# An antibody Fv against a plant cyclin-dependent kinase regulatory subunit

The starting design was an antibody Fv modeled against a cyclin-dependent kinase regulatory subunit from flowering plants (Mesangiospermae). It sat across a short helix and the loop after it.

Target: MGQIQYSDKYFDDTFEYRHVVLPPDTAKLLPKNRLLSENEWRAIGVQQSRGWVHYAIHRPEPHIMLFRRTLNYQQPQQQQENHAQNVLAK

Starting design: VH: QVQLVQSGSEVKKPGASVKVSCKASGYSIEDQIISWVRQAPGQGLEWMGWILPYLGVIKYGNNLQGRVTVTTDTSTATAYMEVRSLTSDDTAVYYCARSLDEDDGGFIAVWGQGTLVTVSS VL: DVVMTQSPLSLPVTLGQPASISCRSSQSHTDDYDSDYLNWFQQRPGQSPRRLIYKVSDRASGVPDRFSGSGSGTTFTLKISRVEAEDVGIYYCMQEDRTPLTFGQGTKVEIK

Computed backbone of the complex, before any changes:
């Protein structure tokens, strides 16, 4: 089984975001039209801190999971990262 | 309130197999994580593995050497755990445990009453 | 495998006094992979384990508020603000950040 890849964080005014790229054997576990709960994406092997929500399905590349977390959750370090990630929208 | 009821105690000889059941009466298990944990007499807790039936995810502990199989029958809300090639080191109380929907991010929320398996010659 | 180390392993306590149990993870935090998924269980004599705390500090339903959890990174603490007779038993931490799920060795709490 290959390794799960985690993107850098990117941001808007309300949320921080991250996408997670699943290897083929893990991607086969994803249901086609259903978002995963915290327990479910943890069970398939995604490892990240609390507060991340699987918020949308990326149908063109279904092996890519889309996550977001409210900025209200974050520690001070994450607010500094918000500034740094602004460039990715271009 | 979820309750997990396990099958009764068993006495086995070395080399035999044991299959323990765990029933969640009145509640579905298809979308829940079901874990198995054992406790040898006077010892701590050892995670044996889990199953999440909806996604077909099964994971096992490293120390069981492929001797453990977990399964479910979702139509009866029952989970099963089988240990093959028993030795006296497998004498333990075997617990099932499950997640709860209302407790986001917790795999082991509710425990069964335990099943004593004694392996003796 | 992540090794969870509890301290102390035996904890004699006086009724009505506070008690504290420590749990340390062998795995250091390297990203935002941290041990947010740390649990505490209580096993009273002759009983199945019962969940007290999940996700470091979230109290399970029906657990008295004298139980609290805290910690971050590799070090976590369970506190009992005022020990009662019913609190006798063995307490286990467990991490569920990575499989295999692993427990601490247990801390036996007894009234002195």
């Amino acid at each position: 089984m290959g390794q799960i890849q985690y993107s850098d964080k990117y941001f808007d005014d309300t949320f921080e975001y991250r996408h997670v790229v699943l290897p083929p054997d893990t991607a086969k576990l994803l249901p086609k039209n259903r978002l995963l709960s915290e327990n479910e994406w943890r069970a398939i092997g995604v490892q990240q801190s609390r507060g991340w929500v699987h918020y949308a399905i990326h149908r063109p590349e279904p092996h890519i999971m889309l996550f977001r977390r409210t900025l209200n959750y974050q520690q001070p370090q994450q607010q500094q990262e918000n500034h740094a990630q602004n460039v990715l929208a271009k | 309130q979820v309750q997990l009821v396990q099958s009764g105690s068993e006495v086995k000889k070395p080399g035999a197999s044991v299959k323990v059941s765990c029933k969640a009466s009145g509640y579905s298990i298809e979308d829940q994580i079901i874990s198995w944990v054992r406790q040898a007499p006077g010892q701590g807790l050892e995670w044996m593995g889990w199953i999440l039936p909806y996604l077909g995810v099964i994971k096992y502990g490293n120390n069981l050497q492929g001797r453990v199989t977990v399964t479910t029958d979702t139509s009866t809300a029952t989970a099963y755990m089988e240990v093959r090639s028993l030795t006296s080191d497998d004498t333990a109380v075997y617990y099932c445990a499950r997640s709860l929907d209302e407790d986001d991010g917790g795999f082991i929320a509710v425990w069964g009453q335990g099943t004593l398996v004694t392996v003796s010659s | 495998d992540v090794v969870m180390t509890q301290s102390p392993l035996s904890l004699p306590v006086t009724l009505g006094q506070p008690a504290s149990i420590s749990c340390r993870s062998s795995q250091s935090h390297t990203d935002d992979y941290d041990s947010d998924y740390l649990n505490w269980f209580q096993q009273r004599p002759g009983q199945s384990p019962r969940r007290l705390i999940y996700k470091v500090s979230d109290r399970a339903s029906g657990v008295p508020d004298r139980f609290s959890g805290s910690g971050s990174g590799t070090t976590f603490t369970l506190k009992i603000s005022r020990v009662e007779a019913e609190d006798v038993g063995i307490y286990y931490c467990m991490q569920e950040d990575r499989t295999p799920l692993t427990f601490g060795q247990g801390t036996k709490v007894e009234i002195k």

Binder residues carry H: or L: for the heavy or light chain, numbered sequentially along each, and target residues have no prefix. The heavy chain covered N39, E40 and A43 on the helix and reached P31 and R34, while the light chain met E38, R42 and the Q47 to R50 loop.

All structures and outcomes here were computed, with each substitution's effect inferred from a predicted complex rather than measured. Each trial was made on the template, meaning the best design up to that point.

## The light chain around E38 and R50

The modeled complex suggested that H:S99K/L:Y37F greatly loosened binding relative to the template. H:S99 had only grazed N39, whereas L:Y37 had hydrogen-bonded to E38 and packed against E38, R42 and R50. Phenylalanine lacks the hydroxyl for that bond, and lysine adds bulk and charge. Either could have mattered, but the variant had no reliable pose to inspect.

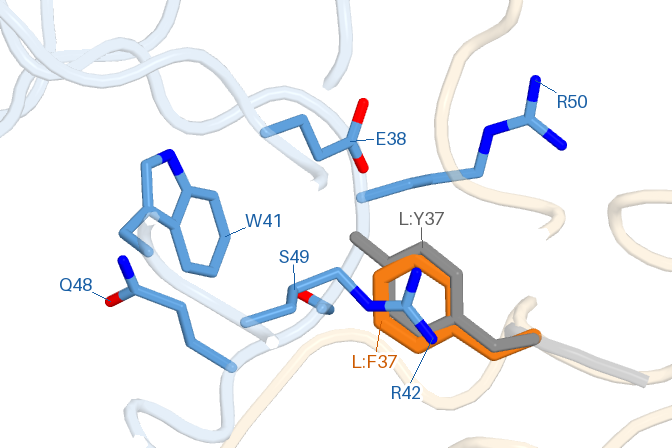
L:Y37F laid onto the template's pose near E38, R42 and R50, with the old side chain gray, the new one orange and target residues blue. Here and below, any dashes link polar atoms that lie close in one sampled model; the text goes by what most predictions agree on, which may be fewer bonds.

Swapping in L:Y37R/L:D97S was predicted to leave a much weaker binder. The arginine formed a salt bridge with E38 and a hydrogen bond to N39, but brought positive charge close to R42 and gave up tyrosine's packing on R50. Serine lost the backbone hydrogen bond from L:D97 to Q47. A new salt bridge evidently could not offset the rest.

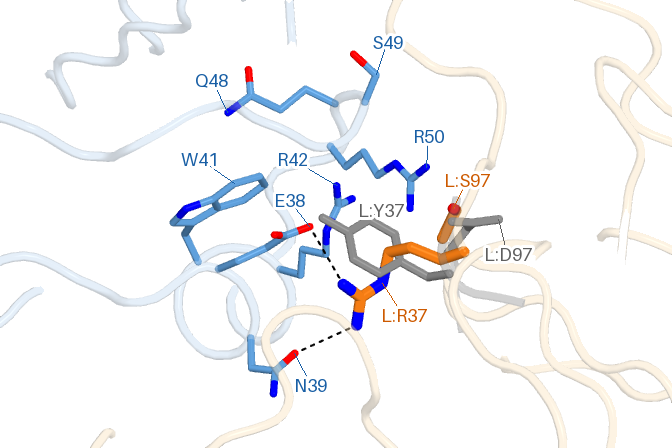
L:Y37R/L:D97S with target E38, N39, R42 and R50.

L:D34S/L:K55N: a worse binder in the prediction. Position L:34 just brushed S49 either way. Asparagine still packed against R50 and removed a like-charge pairing there, but lost lysine's salt bridge with E38 and backbone hydrogen bond to R50. Those bonds may have been worth more than the repulsion cost.

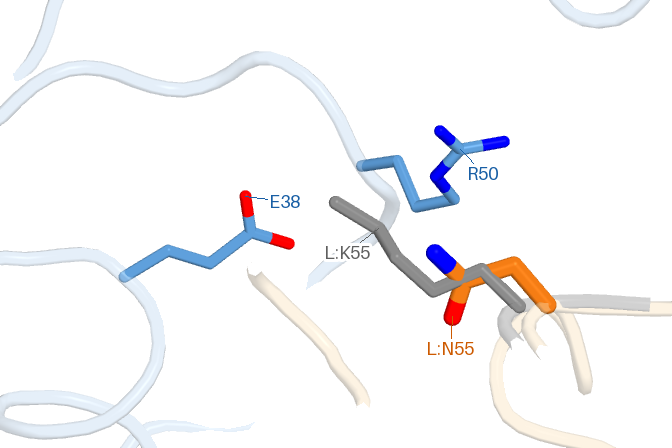
L:K55N with target E38 and R50.

When H:G105Y/L:Y37D was assessed, the modeled binder fell far short of the template. No dependable pose emerged. H:G105 had hydrogen-bonded through its backbone to N39 and R42, where a large ring might not fit, and aspartate would replace the packing of L:Y37 with a negative charge near E38.

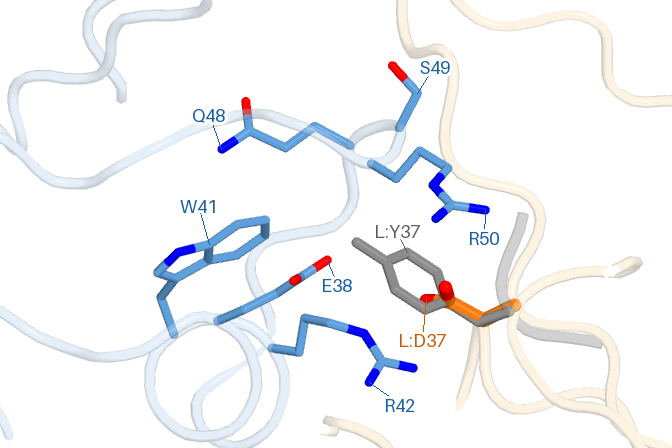
L:Y37D laid onto the template's pose beside E38, R42 and R50.

## The rim near E38 and R34

The H:E102S/L:P100T variant's predicted grip was tighter than before, and it became the template. Neither position held a steady target contact before or after. The pose shifted: L:T99 packed against A43, L:D97 and L:R98 gained hydrogen bonds to Q47, and H:D104 left the like-charged E38. Less negative charge on CDR-H3 or a freer CDR-L3 backbone might have helped, but the two were not tested separately.

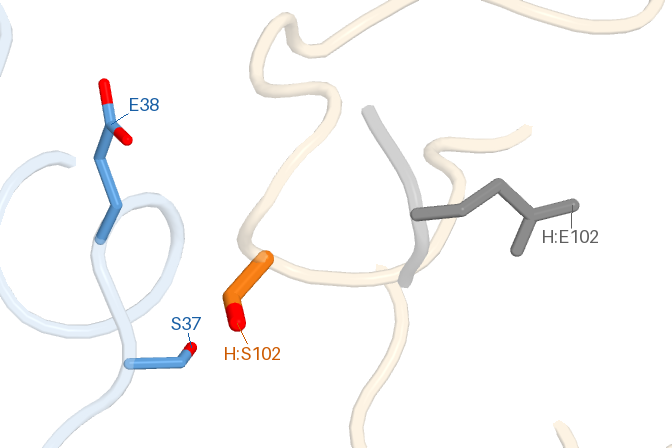
H:E102S near S37 and E38, with the earlier binder laid onto the variant's pose.

Modeling suggested that H:Y54K/L:D31E tightened binding over the template, so this pair was carried forward too. The local contacts did not explain it. Tyrosine had packed against P31 and R34 and hydrogen-bonded to R34, while lysine merely sat near that arginine's like charge. Position L:31 made no steady contact in either form.

The benefit may have come from another shift in pose, which gave N39 hydrogen bonds from H:S99 and the H:D31 backbone and brought H:L52 against A43, though H:G106 and H:F107 lost their contacts with N39.

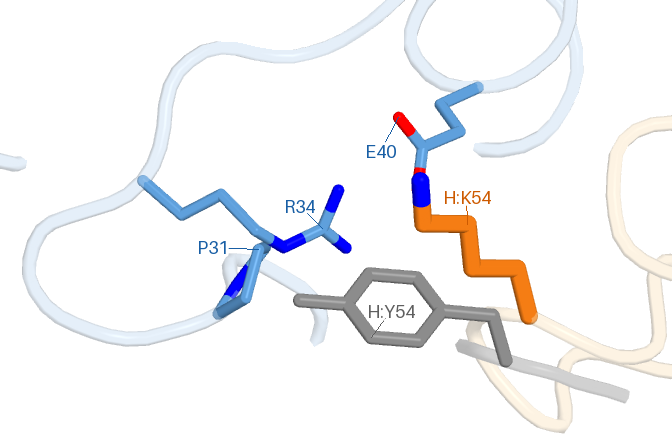
H:Y54K with target P31, R34 and E40.

## Around R42, Q47 and the helix face

Introducing L:D58H/L:E96D was expected to leave a far weaker binder. In the template, L:D58 formed a salt bridge with R50 and L:E96 formed one with R42. Histidine removes the first negative charge and aspartate shortens the reach of the second, so both bridges were plausibly at risk. The variant's pose was too uncertain to confirm this.

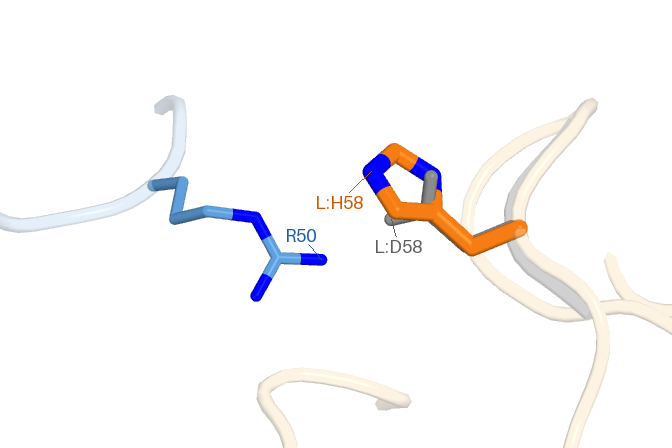
L:D58H laid onto the template's pose beside R50.

H:L52A/H:K54D: a much worse predicted binder. Leucine had packed against E40 and A43, but alanine hardly reached A43. Aspartate ended up near the like-charged E40 instead of pairing with R34. The pose moved, and H:D31, H:I33 and H:S99 lost their hold on N39. Reduced packing and repulsion were both plausible causes.

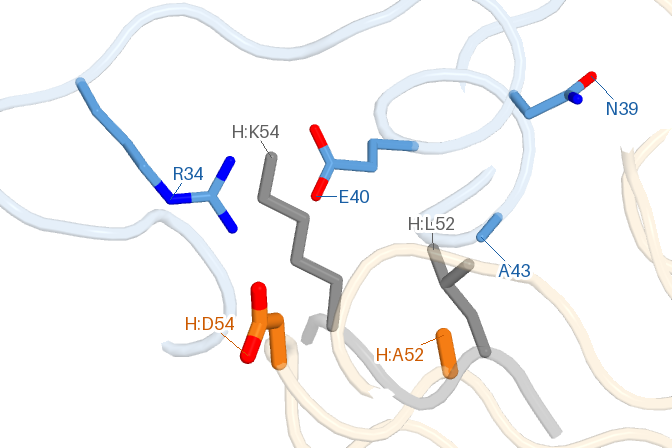
H:L52A/H:K54D with target R34, N39, E40 and A43.

With H:G105S/L:R98K assessed, the binder underperformed the template in the model. Serine gained a hydrogen bond to E38 but lost glycine's backbone bond to R42. Lysine kept the backbone bond to Q47 while also losing one to R42. Preserving the charge at L:98 was not enough to preserve the contacts in this pair.

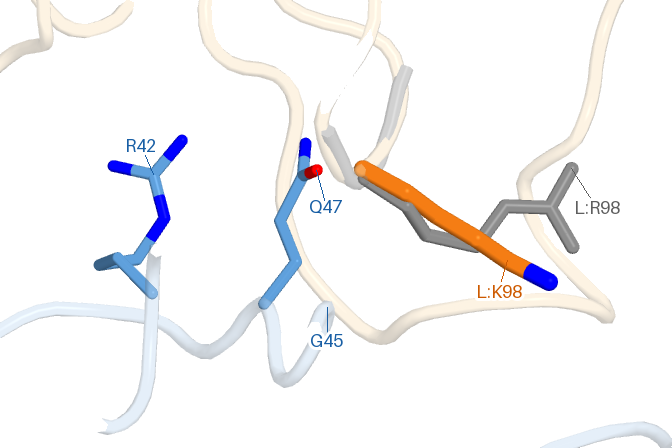
L:R98K with target R42, G45 and Q47.

The H:D103S/L:D97F variant's computed grip was far looser than before. Serine removed a like-charge pairing with E38, and position L:97 only skimmed Q47 with either residue, so direct contacts explained little. Elsewhere, L:S35 let go of Q47 and Q48, and L:R98 lost its bond to R42, suggesting that the light-chain loops had been disturbed.

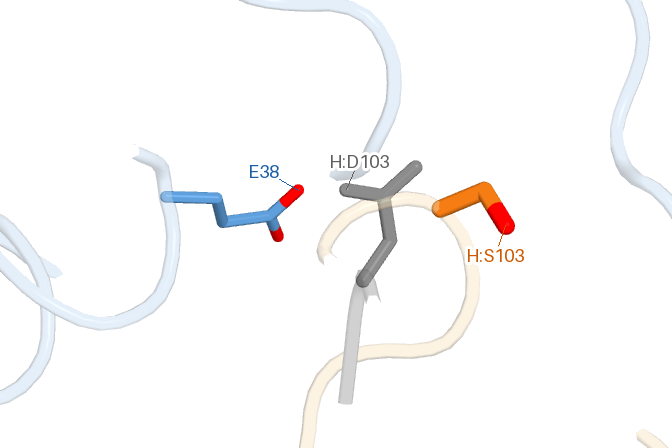
H:D103S beside target E38.

The predicted complex indicated that L:D34Q/L:Y37E loosened binding sharply against the template. Position L:34 stayed marginal. By this stage L:Y37 packed against R42 and Q47 and hydrogen-bonded to the Q48 backbone. Glutamate kept the Q47 packing and formed a salt bridge with R42, but the L:E96 bridge and the backbone bonds from H:G105 and L:R98 to R42 disappeared. It seemed to displace that arginine's existing partners.

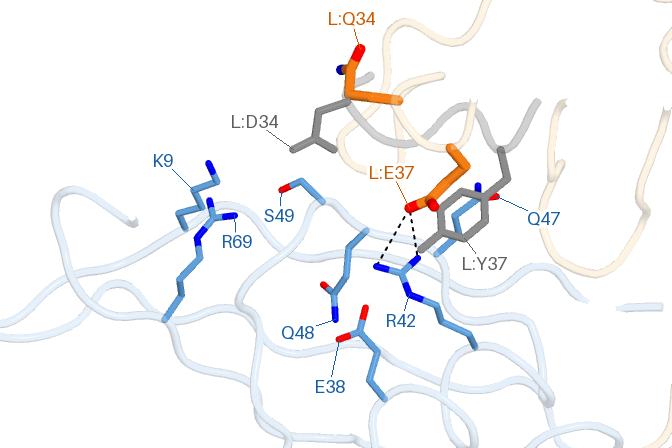
L:D34Q/L:Y37E with target R42, Q47, Q48 and S49.

Swapping in H:Q32N/H:W50F left a binder predicted to be about equally good, and the template stayed. Position H:32 barely met N39 either way, and phenylalanine packed against A43 as tryptophan had. H:I33 and L:T99 gained packing on A43 and I44, respectively. A smaller aromatic ring apparently sufficed to cover the alanine.

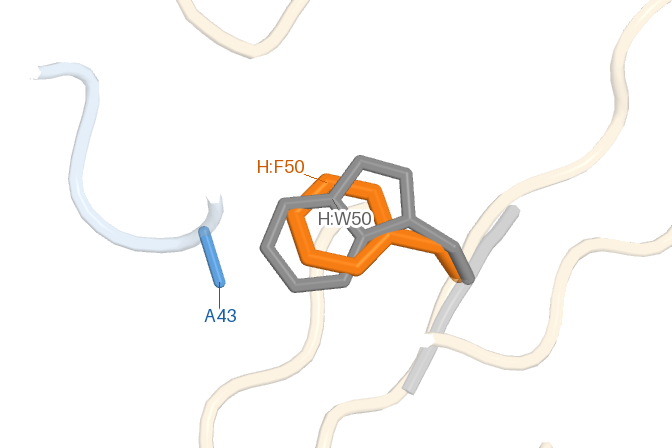
H:W50F beside target A43.

H:L52V/H:L55F: a far worse binder by prediction. The two leucines had covered P31, E40 and A43. Valine is shorter and branches closer to the backbone, while phenylalanine is larger and flat, so staying hydrophobic may not have preserved the fit. Without a trustworthy pose, that remained a guess.

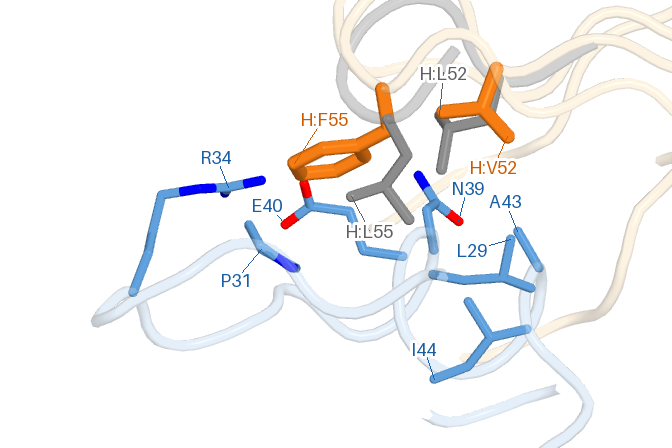
H:L52V/H:L55F laid onto the template's pose near P31, E40 and A43.

On assessment, H:G105T/L:R98K trailed the template in predicted binding. Threonine only brushed E38, N39 and R42, and both positions again lost their backbone bonds to R42. Glycine may allow a close approach that side chains hinder, but the serine and threonine variants shared L:R98K, which could itself have accounted for both results.

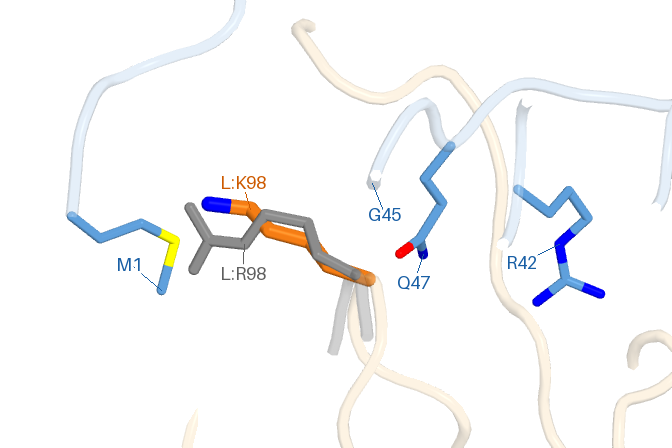
L:R98K with target R42, G45 and Q47.

## CDR-H1 and N39

The H:I33V/H:V57A variant's modeled grip was looser than before. Isoleucine had packed against N39, which valine scarcely touched, while position H:57 was peripheral in both forms. Backbone bonds from H:D31 and H:L100 to N39 also vanished, hinting that the longer isoleucine helped seat the heavy chain.

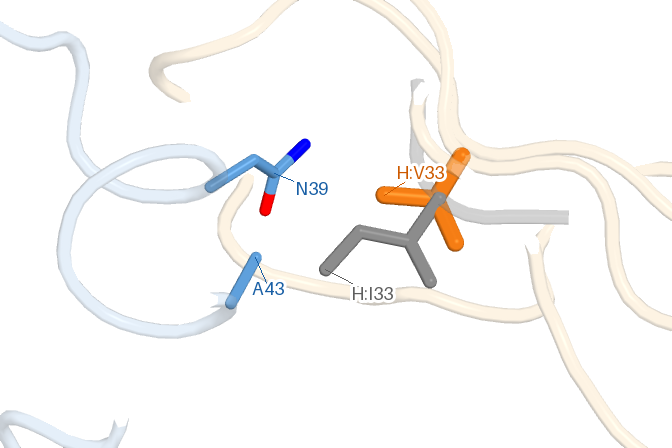
H:I33V with target N39 and A43.

The model suggested that H:D31S/L:R98D weakened binding compared with the template. Serine lost the backbone bond to N39. Aspartate at L:98, like lysine earlier, kept the bond to Q47 but lost the one to R42. The pose shifted, and H:S99 and H:L100 released N39 too. Side-chain identity seemed to matter even where the backbone made the contact.

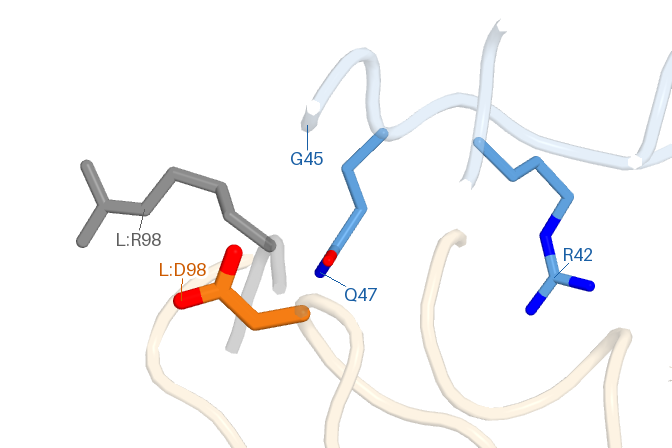
L:R98D with target R42, G45 and Q47.

## What the target wants from a binder

The best design carried H:Y54K/H:E102S/L:D31E/L:P100T and was predicted to bind far better than the start, with a confidently modeled interface.

Final design: VH: QVQLVQSGSEVKKPGASVKVSCKASGYSIEDQIISWVRQAPGQGLEWMGWILPKLGVIKYGNNLQGRVTVTTDTSTATAYMEVRSLTSDDTAVYYCARSLDSDDGGFIAVWGQGTLVTVSS VL: DVVMTQSPLSLPVTLGQPASISCRSSQSHTEDYDSDYLNWFQQRPGQSPRRLIYKVSDRASGVPDRFSGSGSGTTFTLKISRVEAEDVGIYYCMQEDRTTLTFGQGTKVEIK

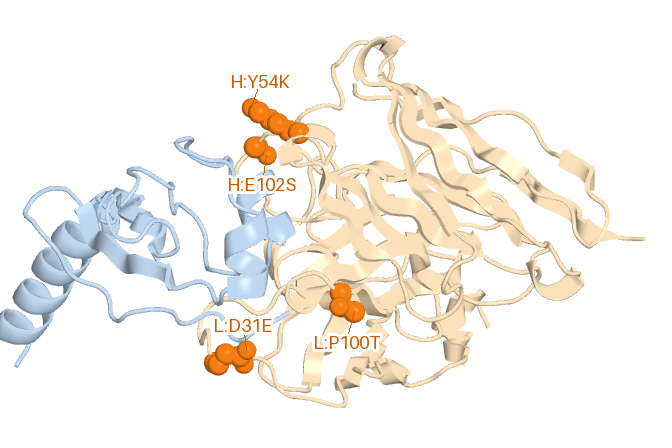
The whole final complex, with the target pale blue, the binder pale orange and side chains that differ from the start as orange spheres.

Every trial changed two residues, so preferences at single positions remained inferences. The predictions favored surrounding N39 with hydrogen bonds from H:S99 and the backbones of H:D31 and H:L100, backed by isoleucine at H:33. Over P31, E40 and A43 they favored leucines at H:52 and H:55 and an aromatic ring at H:50, either tryptophan or phenylalanine.

For R42 and the following loop, they favored glutamate at L:96, glycine at H:105 and arginine at L:98, with H:F107 packing alongside and aspartate at L:58 facing R50. Tyrosine at L:37 offered both packing and a hydrogen bond, and every variant replacing it fared far worse.

The modeled gains came from the rim and from positions without steady contacts, and both coincided with shifts in pose. The predictions argued against shortening the aliphatic side chains over the helix, putting an acid at H:54 near E40, replacing L:D97, or adding a salt bridge at the expense of the contacts already around R42.